Mutating a minibinder against a Cytophagales HEPN domain-containing protein

Target, a HEPN domain-containing protein from Cytophagales (possibly one domain of it): MASFQDHIAQANRNLDFLEQSNKSITTFWDWQVTAAFYVGVHLINAHLAQKSGLSFRSHQQVDEAINPFNQLSITRLSETNYLAYDKLQGLARRARYLCNEDRLNKATTVHFTYDKHFARAVRNLDTLISFMESEYGVTLKKISVKCIELKKGSLQNIAIA

Starting binder, 86 residues: DDEKDKNLARLHFELFEDIVTTDFFSPKQKAENFRSYLQFGVELVKQSKKNKKYFEKHYKKFIKVFESYDPKIGEEFKKIYERKFQ

Modelled complex:
């Protein structure tokens, strides 16, 4: 069973991937959004490991454990933090769909702004980082990202280059 | 110093391994993630021989996973690899 520290270590490596890919392989915003989500997965599993000794690789088990309305769970999140995680998951799934559409079809394309999609992922990840640092006193890797849709100084943890 | 732990190809491999071994993506979505993994790998091999070497070492593991789902998918990914990394 992966420990709190194991999950924090992997979250930091995913943050490192997010920063490096944002800097050096700029055309793969789908991987940047996906990395943000998997930072979230490991932060939430660190929370689960610390509070309950559990770690889940199933989306349904994680959702049940953190759902703010699950009265039987000792690992419930606030509605704010639950929604941040849920939005990250949805953004990662949407990013895959958008990249598939972009690469395979030019005939009937719905326009999306990739910068806005990535900006939303970063904002929700920033919320989860704040939760983890406040709740557990951890210090996650400090990263900087370039994103035209994010204003410098607008986040608590992630710097905007 | 700790550049092995910060290698972009390794960080990408770890992320994709999580995708394969969790259920946040459907099997069809995992295959599309792997296609993108290979496309991202094209950029990784441009960066350094170290990234190329790491990527080549591990791609067969994932092809075998997708082969076990559907041999046609395994063959497709083998062909994509040969075309993009020759």
């Amino acid at each position: 069973m992966a420990s709190f520290q194991d999950h924090i270590a992997q979250a930091n490596r995913n943050l490192d991937f997010l920063e490096q890919s944002n800097k050096s392989i700029t055309t793969f915003w789908d991987w940047q959004v996906t990395a943000a989500f998997y930072v979230g997965v490991h932060l939430i599993n660190a929370h689960l490991a610390q509070k309950s000794g559990l770690s889940f690789r199933s989306h349904q088990q994680v959702d049940e454990a953190i759902n703010p309305f699950n009265q039987l769970s000792i690992t419930r999140l606030s509605e704010t933090n639950y929604l941040a995680y849920d939005k990250l998951q949805g953004l990662a799934r949407r990013a895959r769909y958008l990249c598939n559409e972009d690469r395979l079809n030019k005939a009937t394309t719905v326009h999306f702004t990739y910068d806005k999609h990535f900006a939303r992922a970063v904002r929700n990840l920033d919320t989860l980082i704040s939760f983890m640092e406040s709740e557990y006193g951890v210090t996650l890797k400090k990263i900087s990202v370039k994103c035209i849709e994010l204003k410098k100084g607008s986040l608590q943890n992630i710097a905007i280059a | 110093d700790d550049e092995k732990d910060k290698n972009l190809a390794r960080l990408h491999f770890e992320l994709f391994e999580d995708i394969v071994t969790t259920d946040f993506f459907s099997p069809k979505q995992k295959a599309e993630n792997f296609r993108s993994y290979l496309q991202f790998g094209v950029e990784l091999v441009k960066q350094s021989k170290k990234n190329k070497k790491y990527f080549e070492k591990h791609y067969k593991k994932f092809i075998k996973v997708f082969e076990s789902y559907d041999p046609k998918i395994g063959e497709e990914f083998k062909k994509i690899y040969e075309r993009k990394f020759q």

The site is mostly helical. The binder's first two helices lie over target F17, I25, F28 and W31, while the loop between them reaches target Y38, the R57–H59 stretch and R93. Charged target residues, including R13, D16 and R96, border these surfaces. All structures and outcomes here are in silico predictions, with binding judged from a modelled interface and never measured. Mutations are always in the binder, and each variant is compared with the baseline, the best design so far.

1. L11→N + Q47→R is predicted to strengthen binding. In helix 1, L11 rests against target R13, D16 and F17, and the asparagine stays against R13 and F17. In helix 2, arginine keeps the hydrogen bond that Q47 makes to target S24. A polar side chain may suit the charged surroundings of position 11 better than leucine, but the contacts offer no clear explanation, and neither mutation can be credited alone. Both enter the baseline.

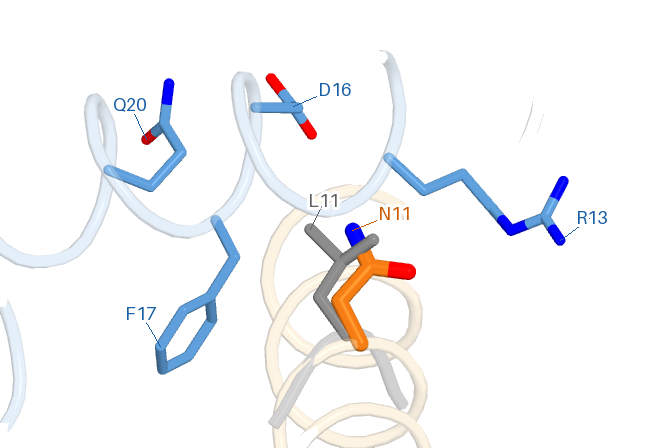
L11→N beside target R13, D16, F17 and Q20, with the old side chain in gray, the new one in orange and target residues in blue. These views use one predicted model apiece and draw its polar contacts as dashes; the text counts only contacts that most of the models share.

2. With S36→A + R83→Q, predicted binding is essentially unchanged. Alanine sits against target W31 just as the helix 2 serine does, and position 83, in helix 4, has no lasting contact with the target either way. The serine hydroxyl seems dispensable in this background. The baseline stays.

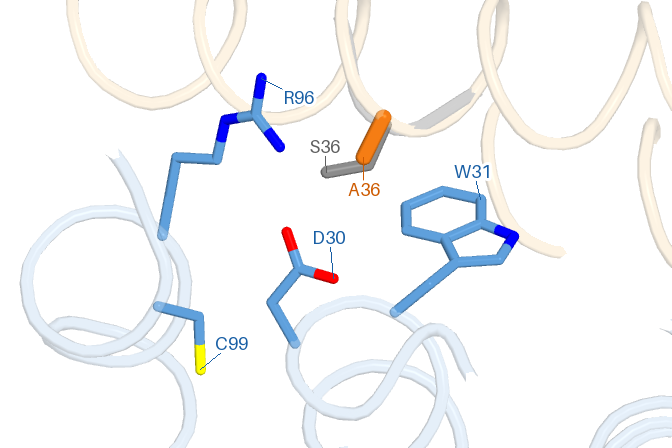
S36→A with target D30, W31, R96 and C99.

3. F25→V + E32→N is expected to hurt badly. The loop's F25 nestles against target Y38, A92 and R93, and valine holds none of them. Its binder neighbors suffer too: T22 loses its hydrogen bond to target Y38, and F24 its backbone hydrogen bond to target R93. In helix 2, position 32 trades contact with target R96 for a backbone hydrogen bond to target N100. The missing ring is the likelier cause, since valine is too short to fill the same space.

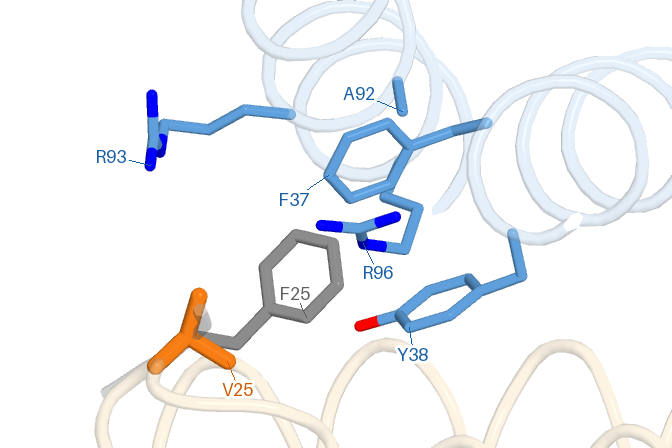
F25→V with target F37, Y38, A92, R93 and R96.

4. L8→I + H12→L underperforms in silico. Both positions are in helix 1. Isoleucine keeps the contacts of L8 with target F17 and Q20 and adds I25. Leucine at 12 still lies against target F17 and W31, but cannot make the histidine's hydrogen bond to W31. That bond may be worth more than extra hydrophobic surface, although β-branched isoleucine is also a poorer helix former than leucine.

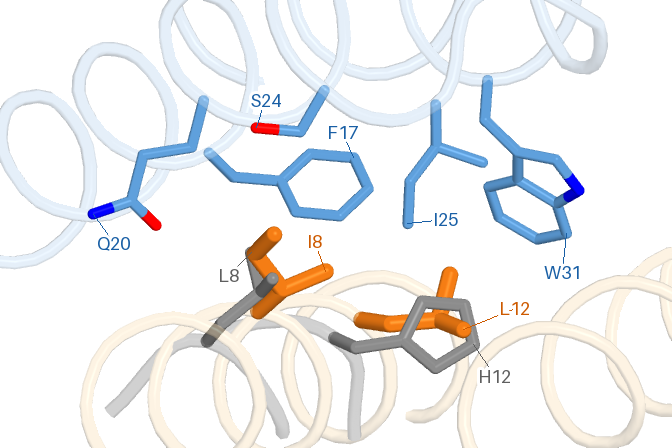
L8→I and H12→L with target F17, Q20, S24, I25 and W31.

5. I19→T + D23→E is predicted to weaken binding sharply, and the binder no longer has a reliable placement. In the baseline, I19 in helix 1 fits against target W31, T34 and Y38. D23, in the loop, lies against target S58 and uses its backbone to hydrogen-bond with R57 and H59. Threonine brings a hydroxyl to a largely aromatic patch, and glutamate lengthens a closely fitted side chain. Either could be responsible.

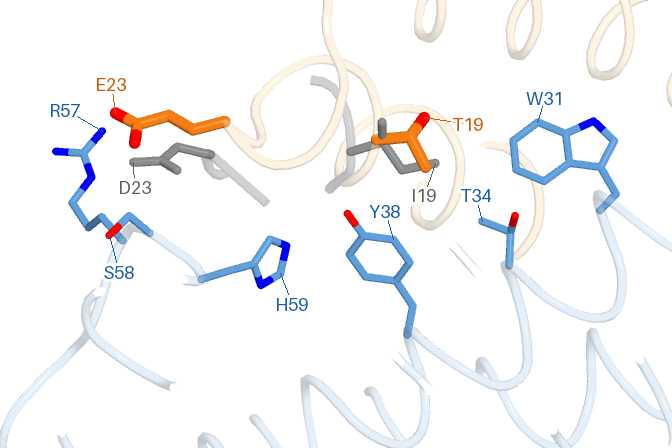
D23→E and I19→T with target W31, T34, Y38, R57, S58 and H59.

6. F16→N + D23→A also underperforms heavily in silico, leaving the binding mode uncertain. Asparagine removes the helix 1 ring that touches target W31, and alanine removes the carboxylate beside target S58. Backbone hydrogen bonds could in principle survive that swap, but aspartate often holds loops in shape, which might explain why both longer and shorter replacements fare poorly. Each comes with a second mutation, so this remains an inference.

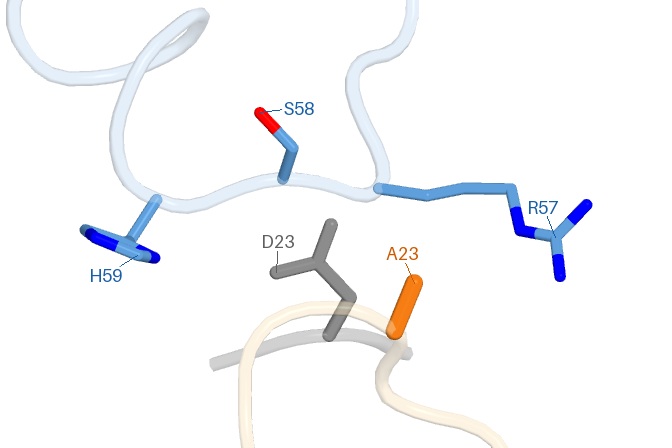
D23→A, with the variant laid onto the baseline's pose, beside target R57, S58 and H59.

7. Q39→E + F40→M is expected to neither help nor hurt. In helix 2, Q39 touches target F28 and L104. Glutamate keeps F28 and forms a salt bridge with target R96. Methionine at 40 preserves the phenylalanine's contacts with target F17, S21, I25 and W31, but loses F28. A gain and a loss may be cancelling, or both may be minor. Neither mutation is kept from this variant.

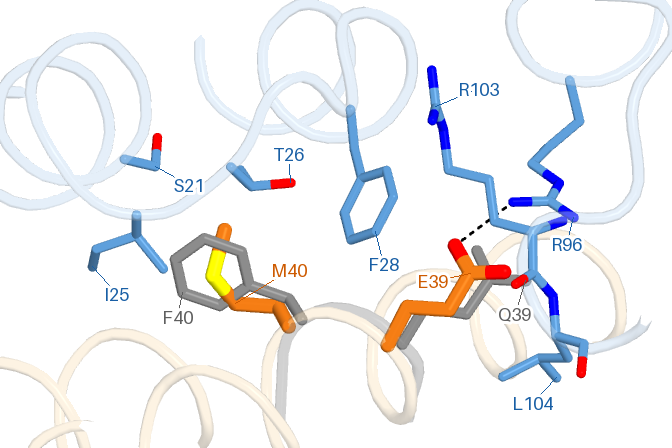
F40→M and Q39→E with target S21, I25, F28, R96, R103 and L104.

8. H12→M + I19→W is predicted to cause a large drop in binding. Methionine retains target F17 but gives up both the packing and the hydrogen bond that H12 has with target W31. Tryptophan at 19 touches only target Y38, losing W31 and T34, probably because it is too bulky for the isoleucine's niche. Both mutations thus take contacts away from the same target tryptophan.

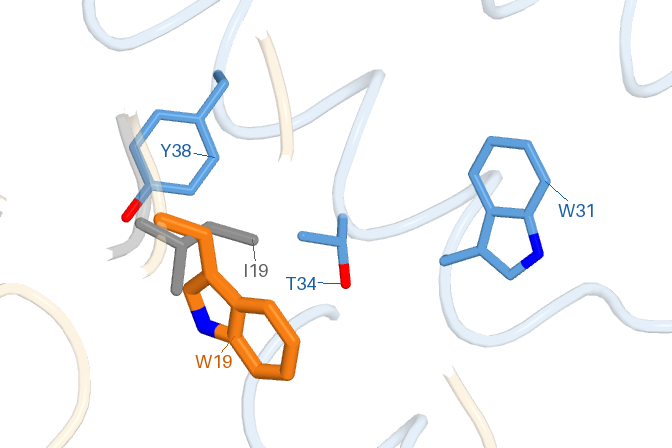
I19→W with target W31, T34 and Y38.

9. N7→R + Q39→E outperforms the baseline in silico. N7, in helix 1, has no persistent partner, whereas arginine reaches target D16 and forms a salt bridge. E39 again pairs with target R96 while staying against F28, this time with binder F40 intact. Matching charges at the edges of the hydrophobic surface plausibly explains the gain, though the share of each mutation is unknown. Both are carried forward.

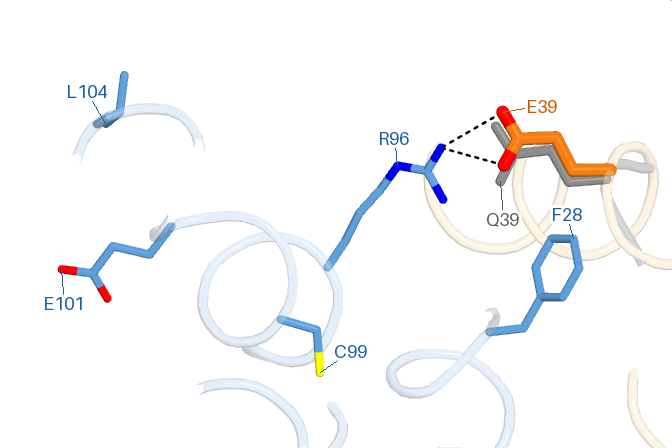
Q39→E with target F28, R96, C99, E101 and L104.

10. L8→E + F24→H is expected to hurt severely, and no dependable bound arrangement emerges. The loop's F24 is surrounded by target F37, Y38, V41, R57, S58, H59 and V62, with its backbone hydrogen-bonded to R93. Histidine is smaller and more polar, probably a poor match for this largely hydrophobic pocket. Glutamate at 8 also puts a charge where leucine covers target F17, so the damage may be shared.

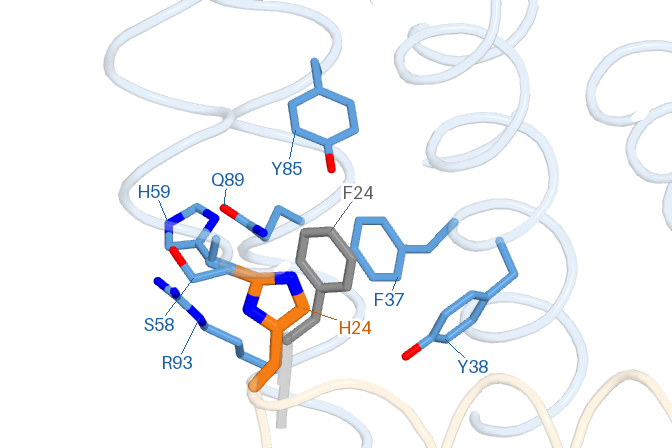
F24→H with target F37, Y38, S58, H59, Y85, Q89 and R93.

11. R7→Q + D18→N is predicted to weaken binding. Glutamine only grazes target R13 and D16, and the salt bridge to D16 is gone. At 18, in helix 1, asparagine keeps the aspartate's contact with target Y38 and its hydrogen bond to H42, but loses the salt bridge to R57. Both replacements remain polar, which suggests that charge itself matters at one or both positions.

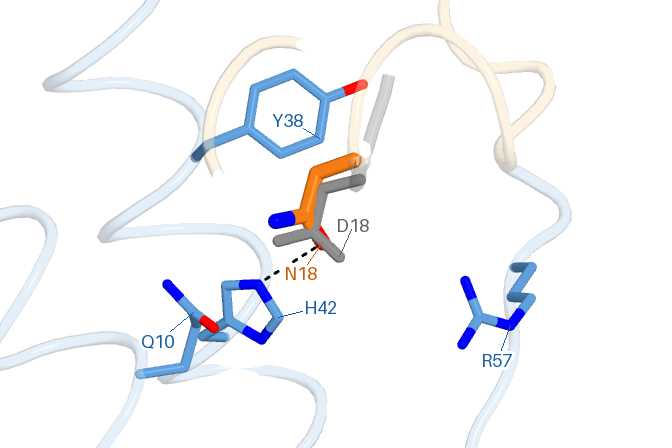
D18→N with target Q10, Y38, H42 and R57.

12. E14→Q + D18→E underperforms in silico as well. E14, in helix 1, hydrogen-bonds to target Q10 and pairs with R13, while glutamine merely brushes them. Glutamate at 18 still reaches target Y38 and H42, yet loses the R57 salt bridge despite keeping its charge. Binder T21 also loses its backbone hydrogen bond to that arginine. Position 18 seems to need the right length as well as the right charge.

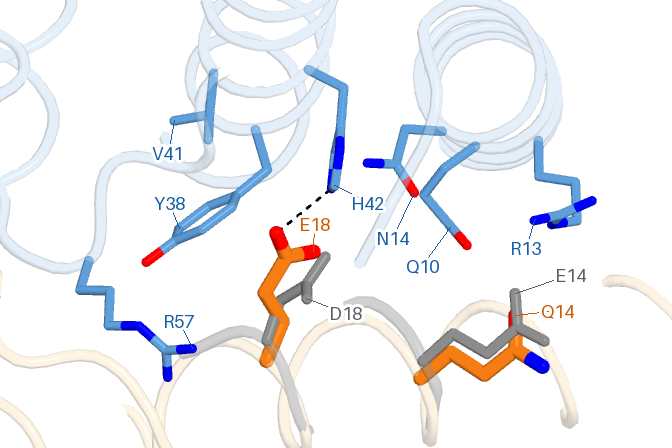
D18→E and E14→Q with target Q10, R13, Y38, H42 and R57.

13. For I19→P + S36→A, the prediction is much weaker binding, with no trustworthy docking position. Proline replaces the side chain that fits against target W31, T34 and Y38, and its lack of a backbone NH can distort helix 1. Alanine cannot make the hydrogen bonds that S36 now has with target D30 and R96. Since S36→A is tolerated in variant 2, albeit on an earlier baseline, proline is the main suspect.

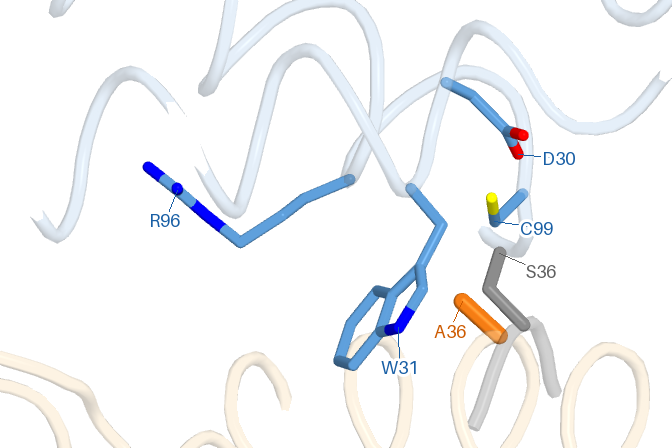
S36→A with target D30, W31, R96 and C99.

14. E14→V + D18→K is expected to hurt a great deal. Valine loses the salt bridge to target R13 and scarcely reaches Q10. Lysine stays against target Y38 but bonds with neither H42 nor R57, and binder T21 loses its hydrogen bonds to R57 too. A positive charge near that arginine is probably repulsive, which could explain why this pair fares worse than the gentler changes in variant 12.

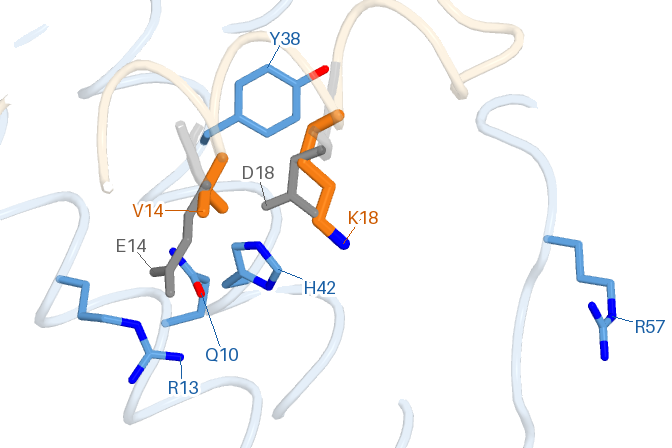
D18→K and E14→V with target Q10, R13, Y38, H42 and R57.

15. E32→A + R35→T performs about level with the baseline in silico. Both original helix 2 residues lie against target R96, with R35 bringing a like charge close to it. Alanine makes only glancing contact, and threonine no stable contact. Relief of repulsion may offset the lost packing, or these positions may contribute little. The result also points toward F25→V as the problem in variant 3. The baseline is unchanged.

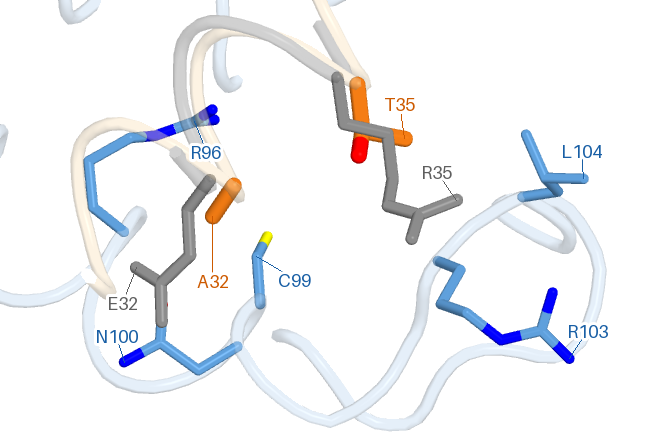
E32→A and R35→T with target R96, C99, N100, R103 and L104.

16. I19→V + E56→K is predicted to weaken binding. Valine, one carbon shorter, keeps target W31 and Y38 but loses T34, and binder F24 slips away from target R57 and V62. Position 56, in helix 3, stays clear of the target, although its charge reversal could act indirectly. Along with the larger losses in the threonine, tryptophan and proline variants, this suggests a niche closely matched to isoleucine.

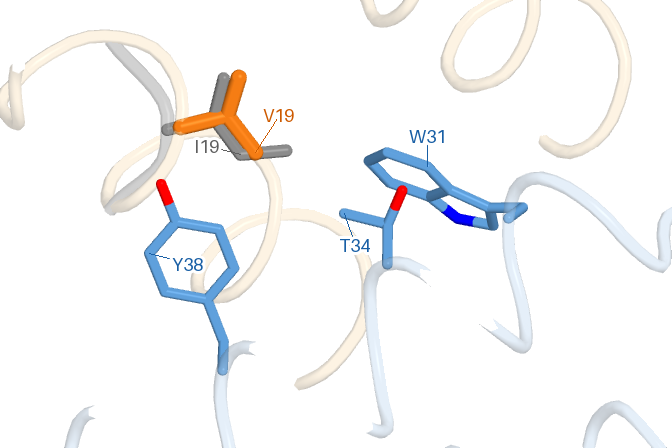
I19→V with target W31, T34 and Y38.

17. N11→G + E39→K is expected to hurt. In this baseline, N11 lies against target R13 and F17 and hydrogen-bonds to D16 and the R13 backbone. Glycine keeps just a faint contact with F17 and tends to destabilize helices. Lysine at 39 still touches target F28 but cannot pair with R96. Either loss of polar contacts could account for the result.

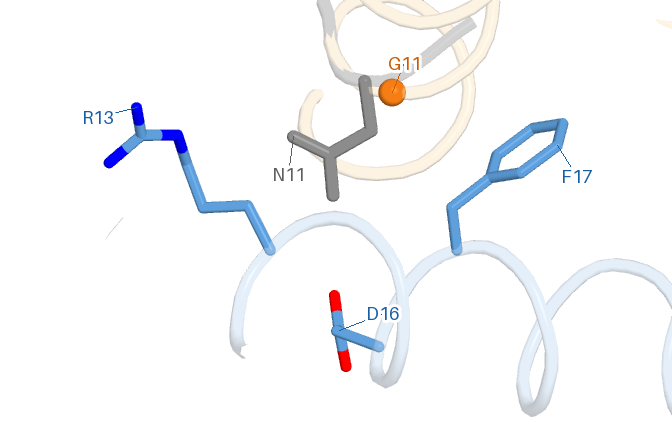
N11→G with target R13, D16 and F17.

18. Y37→F + E39→L underperforms in silico. In helix 2, phenylalanine sits against target W31 as the tyrosine does. Leucine keeps target F28 but, like lysine, gives up the R96 salt bridge. That recurring loss favors an acid at 39, although a role for the tyrosine hydroxyl cannot be excluded.

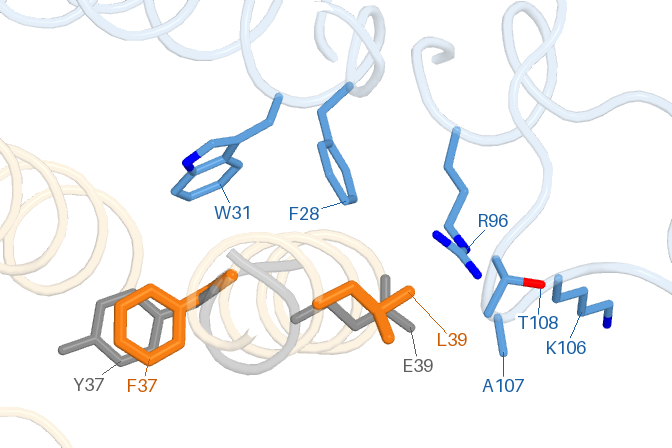
E39→L and Y37→F with target F28, W31, R96, K106, A107 and T108.

The best design overall is variant 9, which carries N7→R + L11→N + Q39→E + Q47→R. It has a confidently modelled interface and is predicted to bind more strongly than the starting binder.

Final sequence: DDEKDKRLARNHFELFEDIVTTDFFSPKQKAENFRSYLEFGVELVKRSKKNKKYFEKHYKKFIKVFESYDPKIGEEFKKIYERKFQ

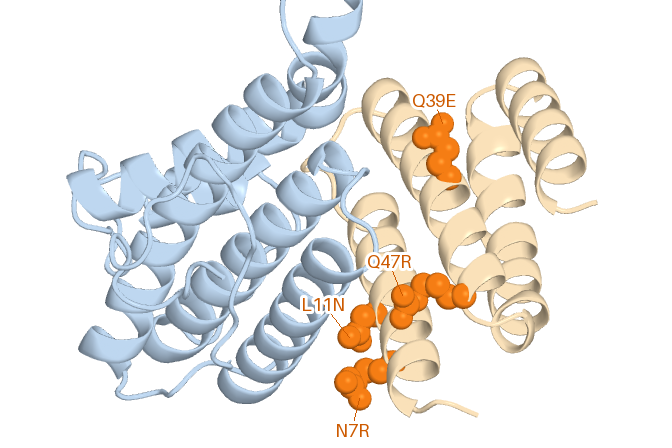
The whole final complex, with the target in pale blue, the binder in pale orange and side chains that differ from the start as orange spheres.

So what does this target want? With the caution that every mutation was tested in a pair, the predictions favor a closely fitted hydrophobic center. That means phenylalanines at binder positions 24 and 25 on either side of target Y38, and isoleucine at 19 against target W31, T34 and Y38. Binder L15, F16 and F40 add cover over target W31, where binder H12 supplies a hydrogen bond. Aspartate is favored at 23, where the loop runs along target R57–H59.

Around that center, the predictions favor complementary charges: binder R7 for target D16, E14 for target R13, the short D18 for target H42 and R57, and E39 for target R96. Polar N11 suits the edge by target R13 and D16. Binder positions 32, 35 and 36 look more forgiving. The changes to avoid are shrinking or adding polarity to the loop's aromatic rings, resizing I19 or replacing it with proline, removing contacts with target W31, and neutralizing or reversing the paired charges.